# Tuning an antibody against a bacterial HIT domain protein

We begin with an antibody Fv, made of heavy (HC) and light (LC) variable domains, whose loops rest against a bacterial HIT domain-containing protein.

The target: MEDCIFCRIIKREIPAEIEKETENLLVFKDRSPKAPIHLLLVPKTHYRDITVADGKVWEEIRQVSSKIAKEKNLKGFRLVHNAGEAAIVPHMHVHLLAEIKADREV

The starting design: VH: EVQLVQSGAEVKKPGASVKVSCKASGYTVSRYWTHWVRQAPGQGLEWIGGIWIYFGVKVYRRKFQGRVTMTADTSTSTVYMELSSLRSEDTAVYYCARKNRRGALDVWGQGTLVTVSS VL: DVQVTQSPSSLSASVGDRVTITCRSSQSLLNSRGTNALSWYLHKPGKAPQLLIYEASNRASGVPDRFSGSGSGTDFTLTISSLQPEDFATYYCMQSYDLKLTFGQGTKVEIK

This is the structural model for those sequences.
């Protein structure tokens, strides 16, 4: 088994609080939230980051993020993707941070 | 500078428990795997287990399952390994080490000698 | 579980010799990111282990040029091109393909 913690979460070998699942994405709560709502949108396929991911995966993340925002009636949110050495886990994921204010530093 | 500093040597009787501390400085300990490795006299390096605080994940070598517990205190940047039901064959130097993003143990503590004797 | 086995268990060599140590894994260590999850360590009595090589072939910072790693998949090699007095030590390979890490049994390099 590869040493990717997100791959193990996708395979249900490590528990997570799953918010939504599609054919190609798993969405679950971050265990160390940086906002009142902090979700991780994670492709089931192991791409290290956006620089190698299929463009259809990026578009699906956008669509699912928008759907989550509508379903939860989010008044504002921020999407963050950390590529390369900026990432804690080298498996592509997008942070959705919500219930935050505009004065939050970038 | 990135460092791991461990607690001092321990002498224990069979059946007791030992808890070794590993204090990190120069980096955020919760964002990396911390692993424990030991070396008994005349033996090679033996992996015991690891903890990733940020994700709340712990993995243990099967032979230690049920006897080892790894915990952390993020306010003091300290990771702990507790080994219970000690036996003479648990006499070893115990190391903590950080696993980096490239999958290697790049930072090691100085080691803690645990001696188990009657 | 992933096992790794080193060869030889020990060797005797003189200063200036080329030394080659092999590590074989029970399964491929080439991950989906295209890197081999294999690292090499040097260990001397009374000191903490020291990382030499990561991802099979990359020298860690501060490691002399005489150390090199090669191999992919299941077969890996550590080479010391010209053995120095400080290189007499025990060497370990370690796999990190799995979350559960595994060390080889070690190779002791002794003075001839």
């Amino acid at each position: 088994m590869e040493d990717c913690i997100f791959c193990r979460i996708i395979k249900r070998e490590i528990p997570a609080e799953i918010e939504k699942e599609t054919e190609n994405l798993l969405v679950f709560k971050d265990r160390s939230p940086k906002a009142p709502i902090h979700l991780l949108l994670v492709p089931k396929t192991h791409y290290r980051d956006i620089t190698v991911a299929d463009g259809k995966v990026w578009e699906e993340i956008r669509q699912v993020s928008s759907k989550i925002a509508k379903e939860k009636n989010l008044k504002g949110f921020r999407l963050v993707h950390n590529a390369g050495e900026a990432a804690i886990v080298p498996h592509m994921h997008v942070h959705l941070l919500a219930e935050i204010k505009a004065d939050r530093e970038v | 500078e990135v460092q791991l500093v461990q607690s001092g040597a321990e002498v224990k009787k069979p059946g007791a428990s030992v808890k070794v501390s590993c204090k990190a400085s120069g980096y955020t300990v919760s964002r990396y795997w911390t692993h424990w490795v030991r070396q008994a006299p005349g033996q090679g390096l033996e992996w015991i287990g690891g903890i990733w605080i940020y994700f709340g994940v712990k993995v243990y070598r099967r032979k230690f399952q049920g006897r080892v517990t790894m915990t952390a205190d993020t306010s003091t940047s300290t990771v702990y390994m507790e080994l219970s039901s000690l036996r003479s064959e648990d006499t070893a130097v115990y190391y903590c080490a950080r696993k980096n993003r490239r999958g290697a143990l790049d930072v090691w503590g100085q080691g803690t000698l645990v001696t188990v004797s009657s | 579980d992933v096992q790794v086995t080193q060869s030889p268990s020990s060797l005797s060599a003189s200063v200036g010799d080329r030394v080659t140590i092999t590590c074989r894994s029970s399964q491929s260590l080439l991950n989906s990111r295209g890197t081999n999850a294999l690292s090499w360590y040097l260990h001397k009595p009374g000191k903490a282990p020291q990382l030499l090589i990561y991802e099979a072939s990359n020298r860690a910072s501060g490691v002399p040029d005489r150390f090199s790693g090669s191999g992919s998949g299941t077969d890996f090699t550590l080479t010391i091109s010209s053995l120095q007095p400080e290189d007499f030590a025990t060497y370990y390979c370690m796999q990190s393909y799995d979350l559960k890490l595994t060390f080889g049994q070690g190779t002791k390099v002794e003075i001839k």

Numbering is sequential along each chain. Every structure and outcome here is a model's prediction, plausible but untested by experiment.

HC W52, Y54, F55 and V57, all in CDR-H2, cover a largely hydrophobic patch that includes target I5, F6, I88 and V89. The LC loops meet the target's charged N-terminal stretch, around E2, D3 and R8, and HC K99 also reaches target D3. Each round makes one or two swaps in the template, our best design so far.

## Round 1: HC R101Y and LC L99Y

HC R101Y with LC L99Y is predicted to bind worse. In the template, HC R101 hydrogen-bonds to the backbone of target I88, while LC L99 lies against target D3 and R8. The variant cannot be placed reliably, so we cannot blame either tyrosine alone.

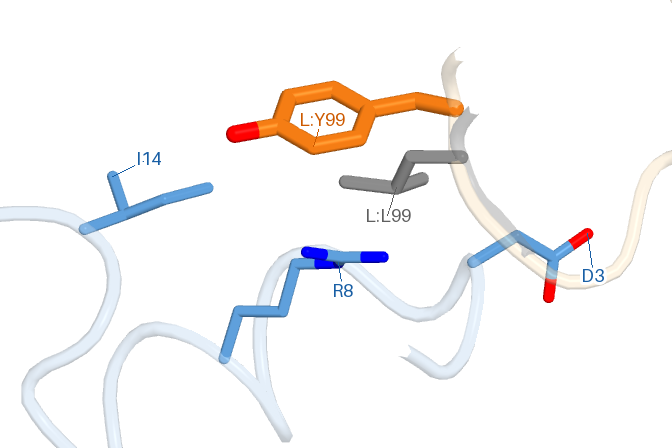
LC L99Y near target D3, R8 and I14, with the old side chain gray, the new one orange and target residues blue. Throughout, dashed lines are the polar contacts of just the one model drawn; some don't hold up in repeat predictions, and the text doesn't count them.

## Round 2: HC V57W and LC D98E

The calculation disfavors HC V57W with LC D98E. The valine touches target I5 and I14, and the aspartate forms a salt bridge with target R8. Both swaps add size without changing charge, so crowding is possible, but no dependable structure shows it.

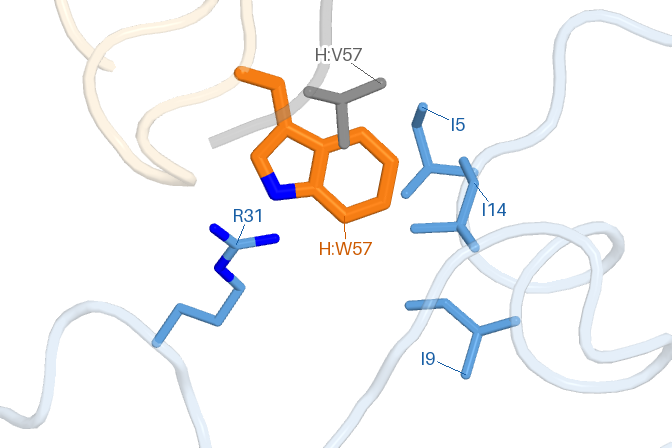
HC V57W beside target I5, I9, I14 and R31.

## Round 3: LC T35K

LC T35K is predicted to be tolerated. Neither side chain steadily engages the target from this CDR-L1 position. Elsewhere, a salt bridge from HC R102 to target E85 disappears, but so does a close approach of like charges, HC R31 and target K34. We keep the template.

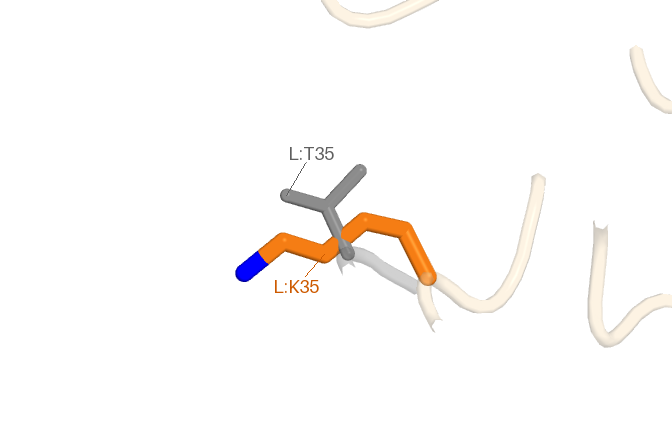
LC T35K, with no target residue near enough to draw.

## Round 4: HC G56E

HC G56E leaves predicted binding about the same. Glycine only grazes target R31, whereas glutamate forms a salt bridge with it. Meanwhile HC Y54 loses contacts with target S32 and I88, which may cancel the benefit. The swap is not kept.

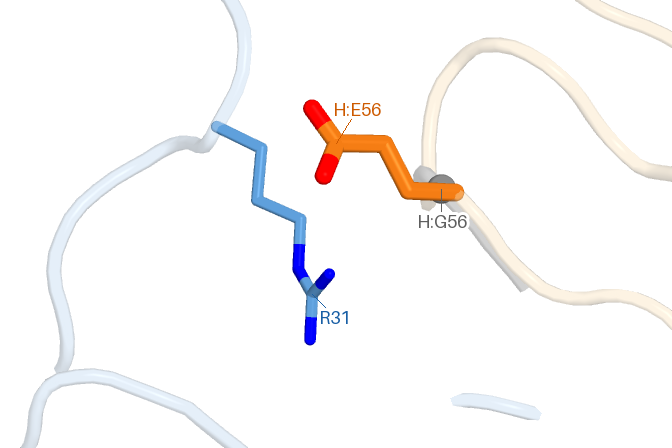
HC G56E next to target R31.

## Round 5: HC F55V and LC Y97H

Together, HC F55V and LC Y97H are predicted to impair binding. The phenylalanine sits on target I5, F6 and V89, and the tyrosine on target M1 and E2. Smaller side chains may cover these surfaces poorly, though the variant's placement is uncertain.

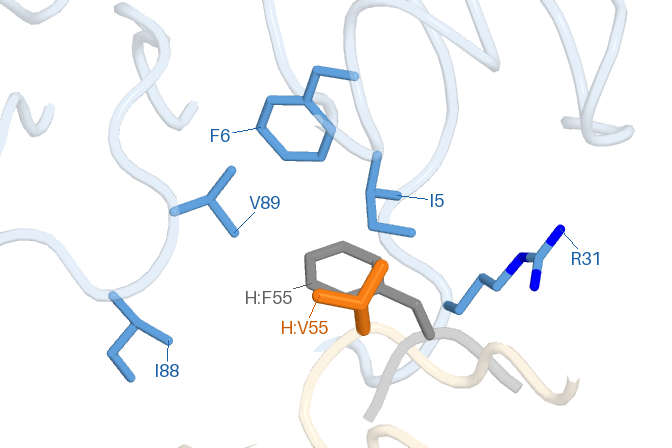
HC F55V among target I5, F6, R31, I88 and V89.

## Round 6: LC L99V

LC L99V is disfavored by the calculation. Leucine reaches from CDR-L3 to target D3 and R8. With valine, no convincing complex emerges; perhaps the shorter side chain cannot span that gap.

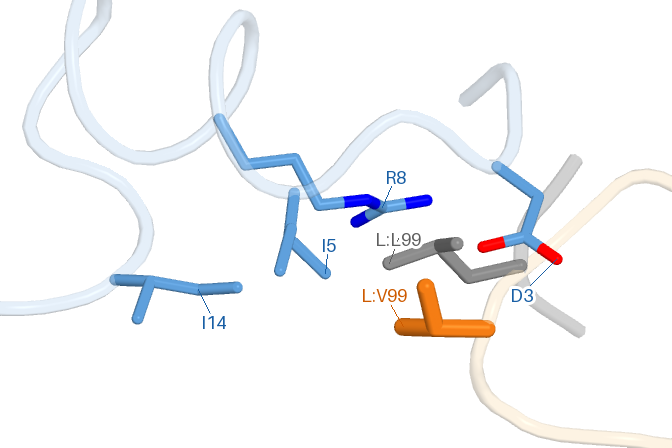
LC L99V with target D3, I5, R8 and I14.

## Round 7: HC R101Y and LC Y97I

Pairing HC R101Y with LC Y97I gives a predicted loss. The swaps remove an arginine that meets target I88 and a ring that covers target M1 and E2. The new contacts are unresolved, and we cannot separate the two effects.

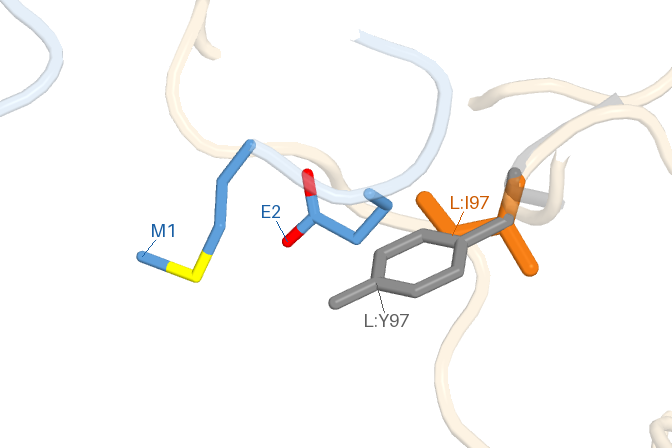
LC Y97I beside target M1 and E2.

## Round 8: LC R33D and LC L99E

LC R33D plus LC L99E is predicted to be damaging. LC R33 forms salt bridges with target E2 and D3, and LC L99 also touches that aspartate. Adding acids beside acids suggests repulsion, although we have no trustworthy geometry to check.

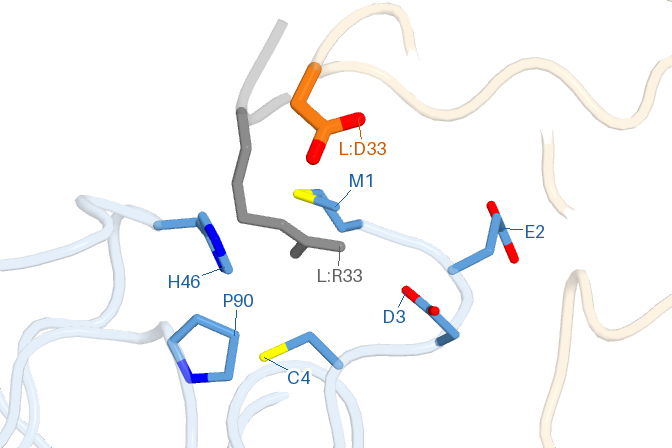
LC R33D near target E2, D3, H46 and P90.

## Round 9: HC W52L

HC W52L is predicted to bind far better. Tryptophan touches target I5, I88 and V89, while leucine keeps only I88. But look at the neighbors: HC F55 now reaches target I88, HC G56 gains a backbone hydrogen bond to target R31, and HC Y54 trades target D30 for K34. HC R31 also no longer sits close to that like-charged lysine.

Perhaps the smaller hydrophobic side chain lets the whole loop settle more comfortably. This design becomes the template.

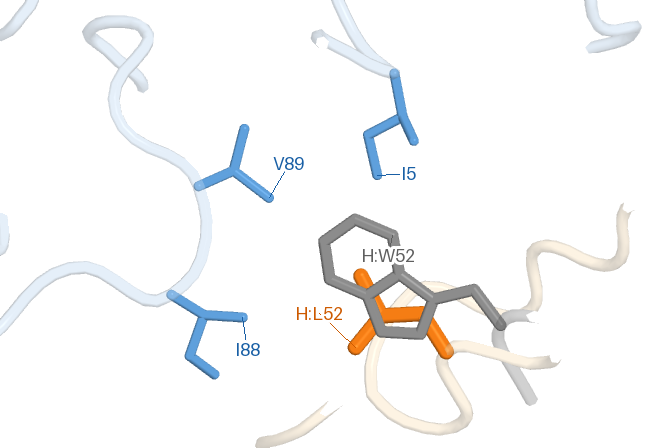
HC W52L with target I5, I88 and V89.

## Round 10: HC V57R and LC Y97R

HC V57R with LC Y97R brings a large predicted loss. The valine rests on target I5; the tyrosine lies against target E2 and shares a backbone hydrogen bond with target D3. Long, charged side chains may fit these spots poorly, but the model settles on no clear arrangement.

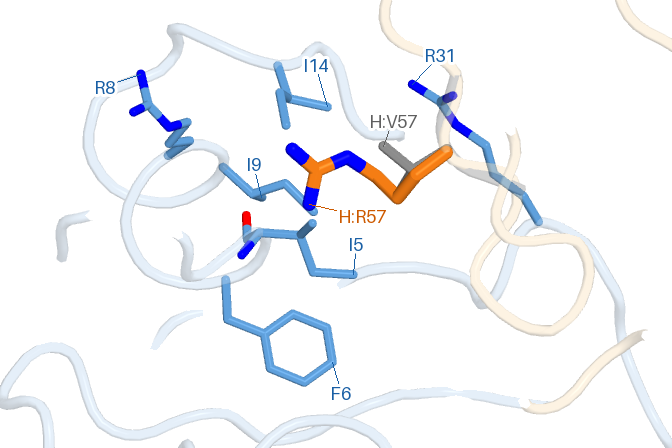
HC V57R, laid onto the template's pose, near target I5, F6, R8, I9, I14 and R31.

## Round 11: HC L52D and LC S96T

The calculation strongly disfavors HC L52D with LC S96T. The leucine contacts target I88, while the serine just brushes target D3. A charge on the hydrophobic patch is a reasonable suspect, though the swaps are not separated and the new contacts are unknown.

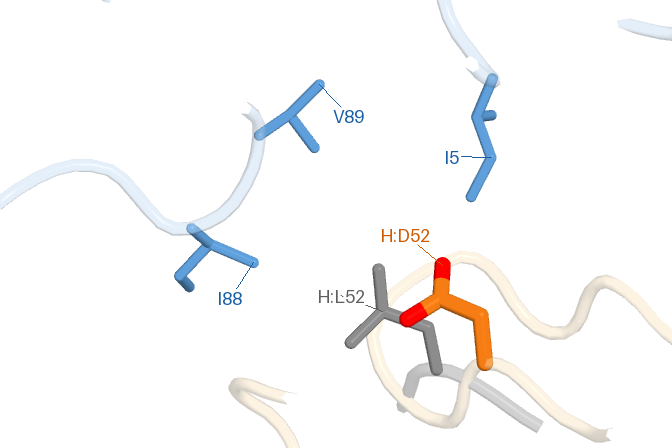
HC L52D near target I5, I88 and V89.

## Round 12: HC I53P and LC S32R

HC I53P with LC S32R is predicted to improve binding. The serine hydrogen-bonds to target E2. Arginine keeps the backbone bond, forms a salt bridge with that glutamate, and adds packing and a hydrogen bond at target H46. Neighboring LC R33 gives up its own bridge to target E2.

HC P53 retains isoleucine's backbone hydrogen bond to target S32 and might stiffen the loop. We cannot credit either swap alone, and both enter the template.

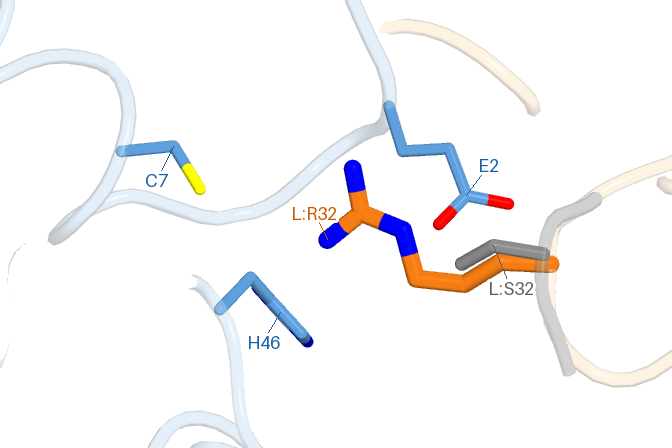
LC S32R beside target E2, C7 and H46.

## Round 13: HC G56M

HC G56M is predicted to bind worse. Glycine makes backbone hydrogen bonds to target R31 and S32. Methionine leans on the former but loses the bond to the latter. HC Y54 also loses its backbone bond to target K34, and HC F55 leaves target H93 and H95, suggesting that the loop shifts.

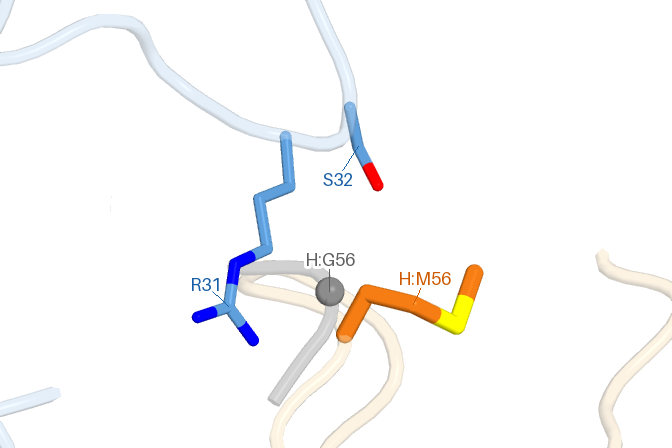
HC G56M with target R31 and S32.

## Round 14: HC Y54V

HC Y54V is predicted to be severely damaging. Tyrosine lies against target K34 and I88, with a backbone hydrogen bond to the lysine. Valine retains only target I88, so the ring's reach probably helps hold this edge of the interface.

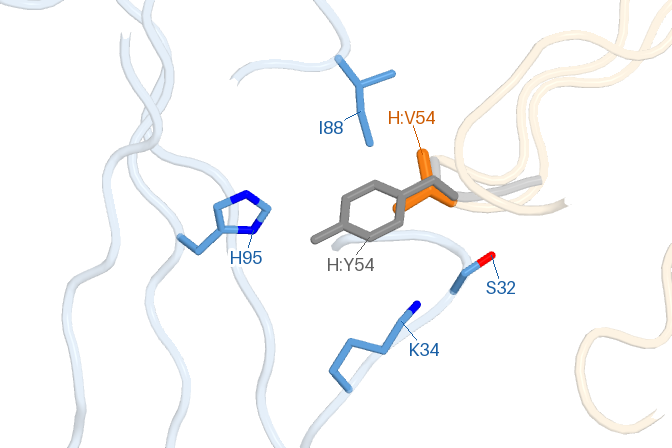
HC Y54V among target S32, K34, I88 and H95.

## Round 15: HC G56R and HC V57T

HC G56R plus HC V57T is predicted to bind far worse. Arginine engages target R31 but loses glycine's bond to target S32, and threonine only skims target I5, where valine packs. HC Y54's backbone bond moves from target K34 to S32, and HC F55 again leaves target H93 and H95. Either swap may contribute.

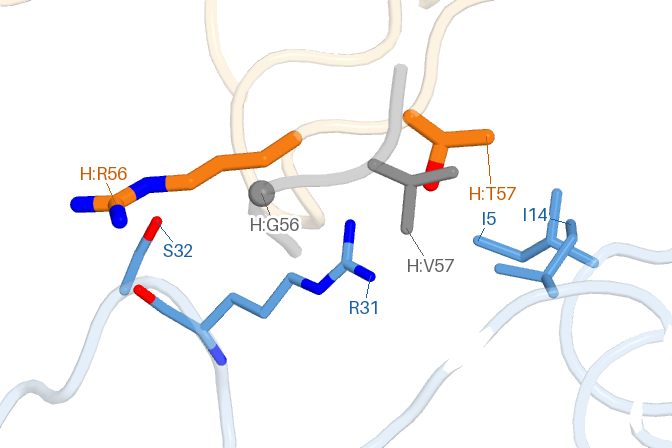
HC G56R and HC V57T near target I5, I14, R31 and S32.

## Round 16: HC F55Y

HC F55Y is disfavored by the calculation. Phenylalanine occupies a pocket lined by target I5, F6, L40, I88, V89, H93 and H95. Tyrosine hydrogen-bonds to target H93 but loses packing against both histidines. The added hydroxyl apparently costs more than its bond repays.

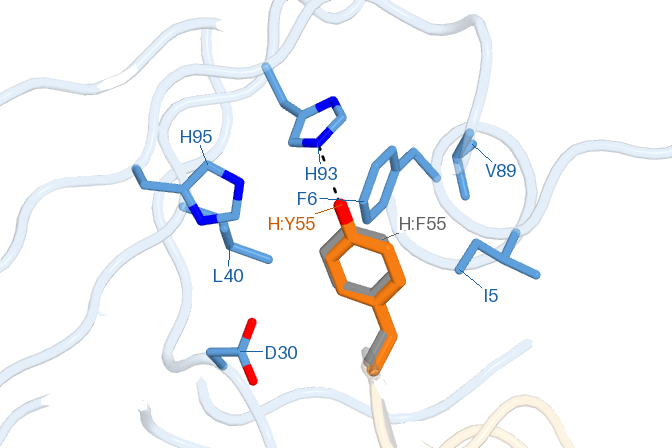
HC F55Y among target I5, F6, L40, V89, H93 and H95.

## Round 17: HC F55L and LC L99Y

HC F55L with LC L99Y is predicted to impair binding greatly. One swap removes the pocket's aromatic ring; the other enlarges a side chain nestled against target D3, I5 and R8. Without a credible pose, the cause remains open.

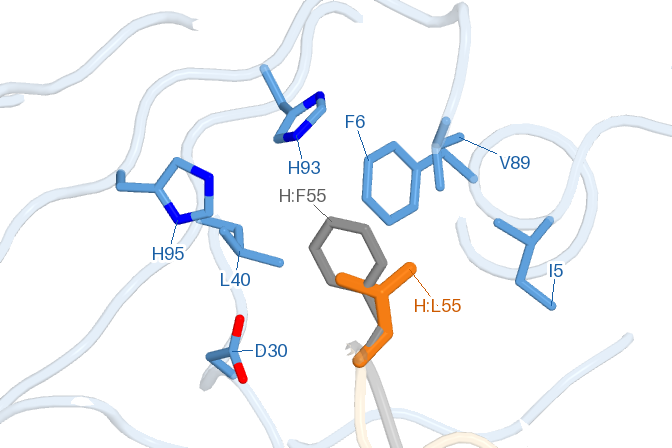
HC F55L with target I5, F6, L40, V89, H93 and H95.

## Round 18: HC K99T

HC K99T produces a large predicted loss. Lysine extends from CDR-H3 to form a salt bridge with target D3. Short, neutral threonine makes no lasting contact, which points to the missing charge pair as the cause.

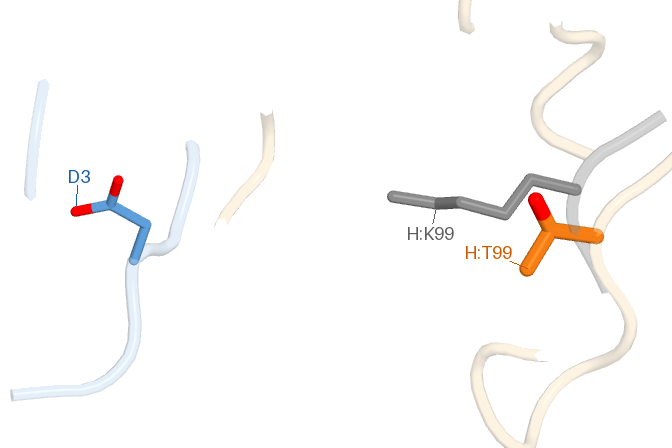
HC K99T beside target D3.

## The resulting design

The overall best carries HC W52L, HC I53P and LC S32R. It is predicted to bind far better than the start, with moderate confidence in the modelled interface.

Its sequence: VH: EVQLVQSGAEVKKPGASVKVSCKASGYTVSRYWTHWVRQAPGQGLEWIGGILPYFGVKVYRRKFQGRVTMTADTSTSTVYMELSSLRSEDTAVYYCARKNRRGALDVWGQGTLVTVSS VL: DVQVTQSPSSLSASVGDRVTITCRSSQSLLNRRGTNALSWYLHKPGKAPQLLIYEASNRASGVPDRFSGSGSGTDFTLTISSLQPEDFATYYCMQSYDLKLTFGQGTKVEIK

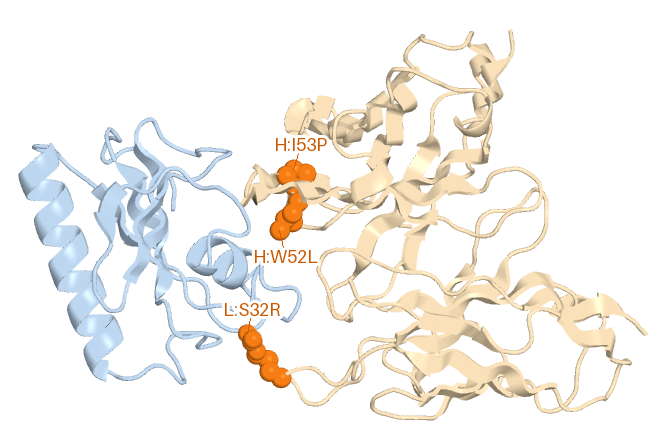
The whole final complex, with the target pale blue, the binder pale orange and the side chains of HC L52, HC P53 and LC R32 as orange spheres.

## What this target wants

The predictions favor a closely fitted CDR-H2: phenylalanine at HC 55 in the pocket beside target H93 and H95, tyrosine at HC 54 against target K34 and I88, and leucine rather than tryptophan at HC 52. Glycine suits HC 56, where glutamate is tolerated in the starting design but methionine is disfavored later.

At the target's acidic N-terminus, they favor positive partners: lysine at HC 99 for target D3, and arginine at LC 32 for target E2, the latter tested only alongside HC P53. Leucine is preferred to valine at LC 99. HC V57, LC Y97 and LC D98 also hold contacts, though the evidence for keeping them comes from paired swaps.

The calculations argue against shortening HC Y54 or K99 and against adding a hydroxyl to HC F55. More tentatively, they disfavor charges on the hydrophobic patch and acids facing target E2 and D3. An added hydrogen bond or salt bridge is no guarantee of a predicted gain when the surrounding packing gives way.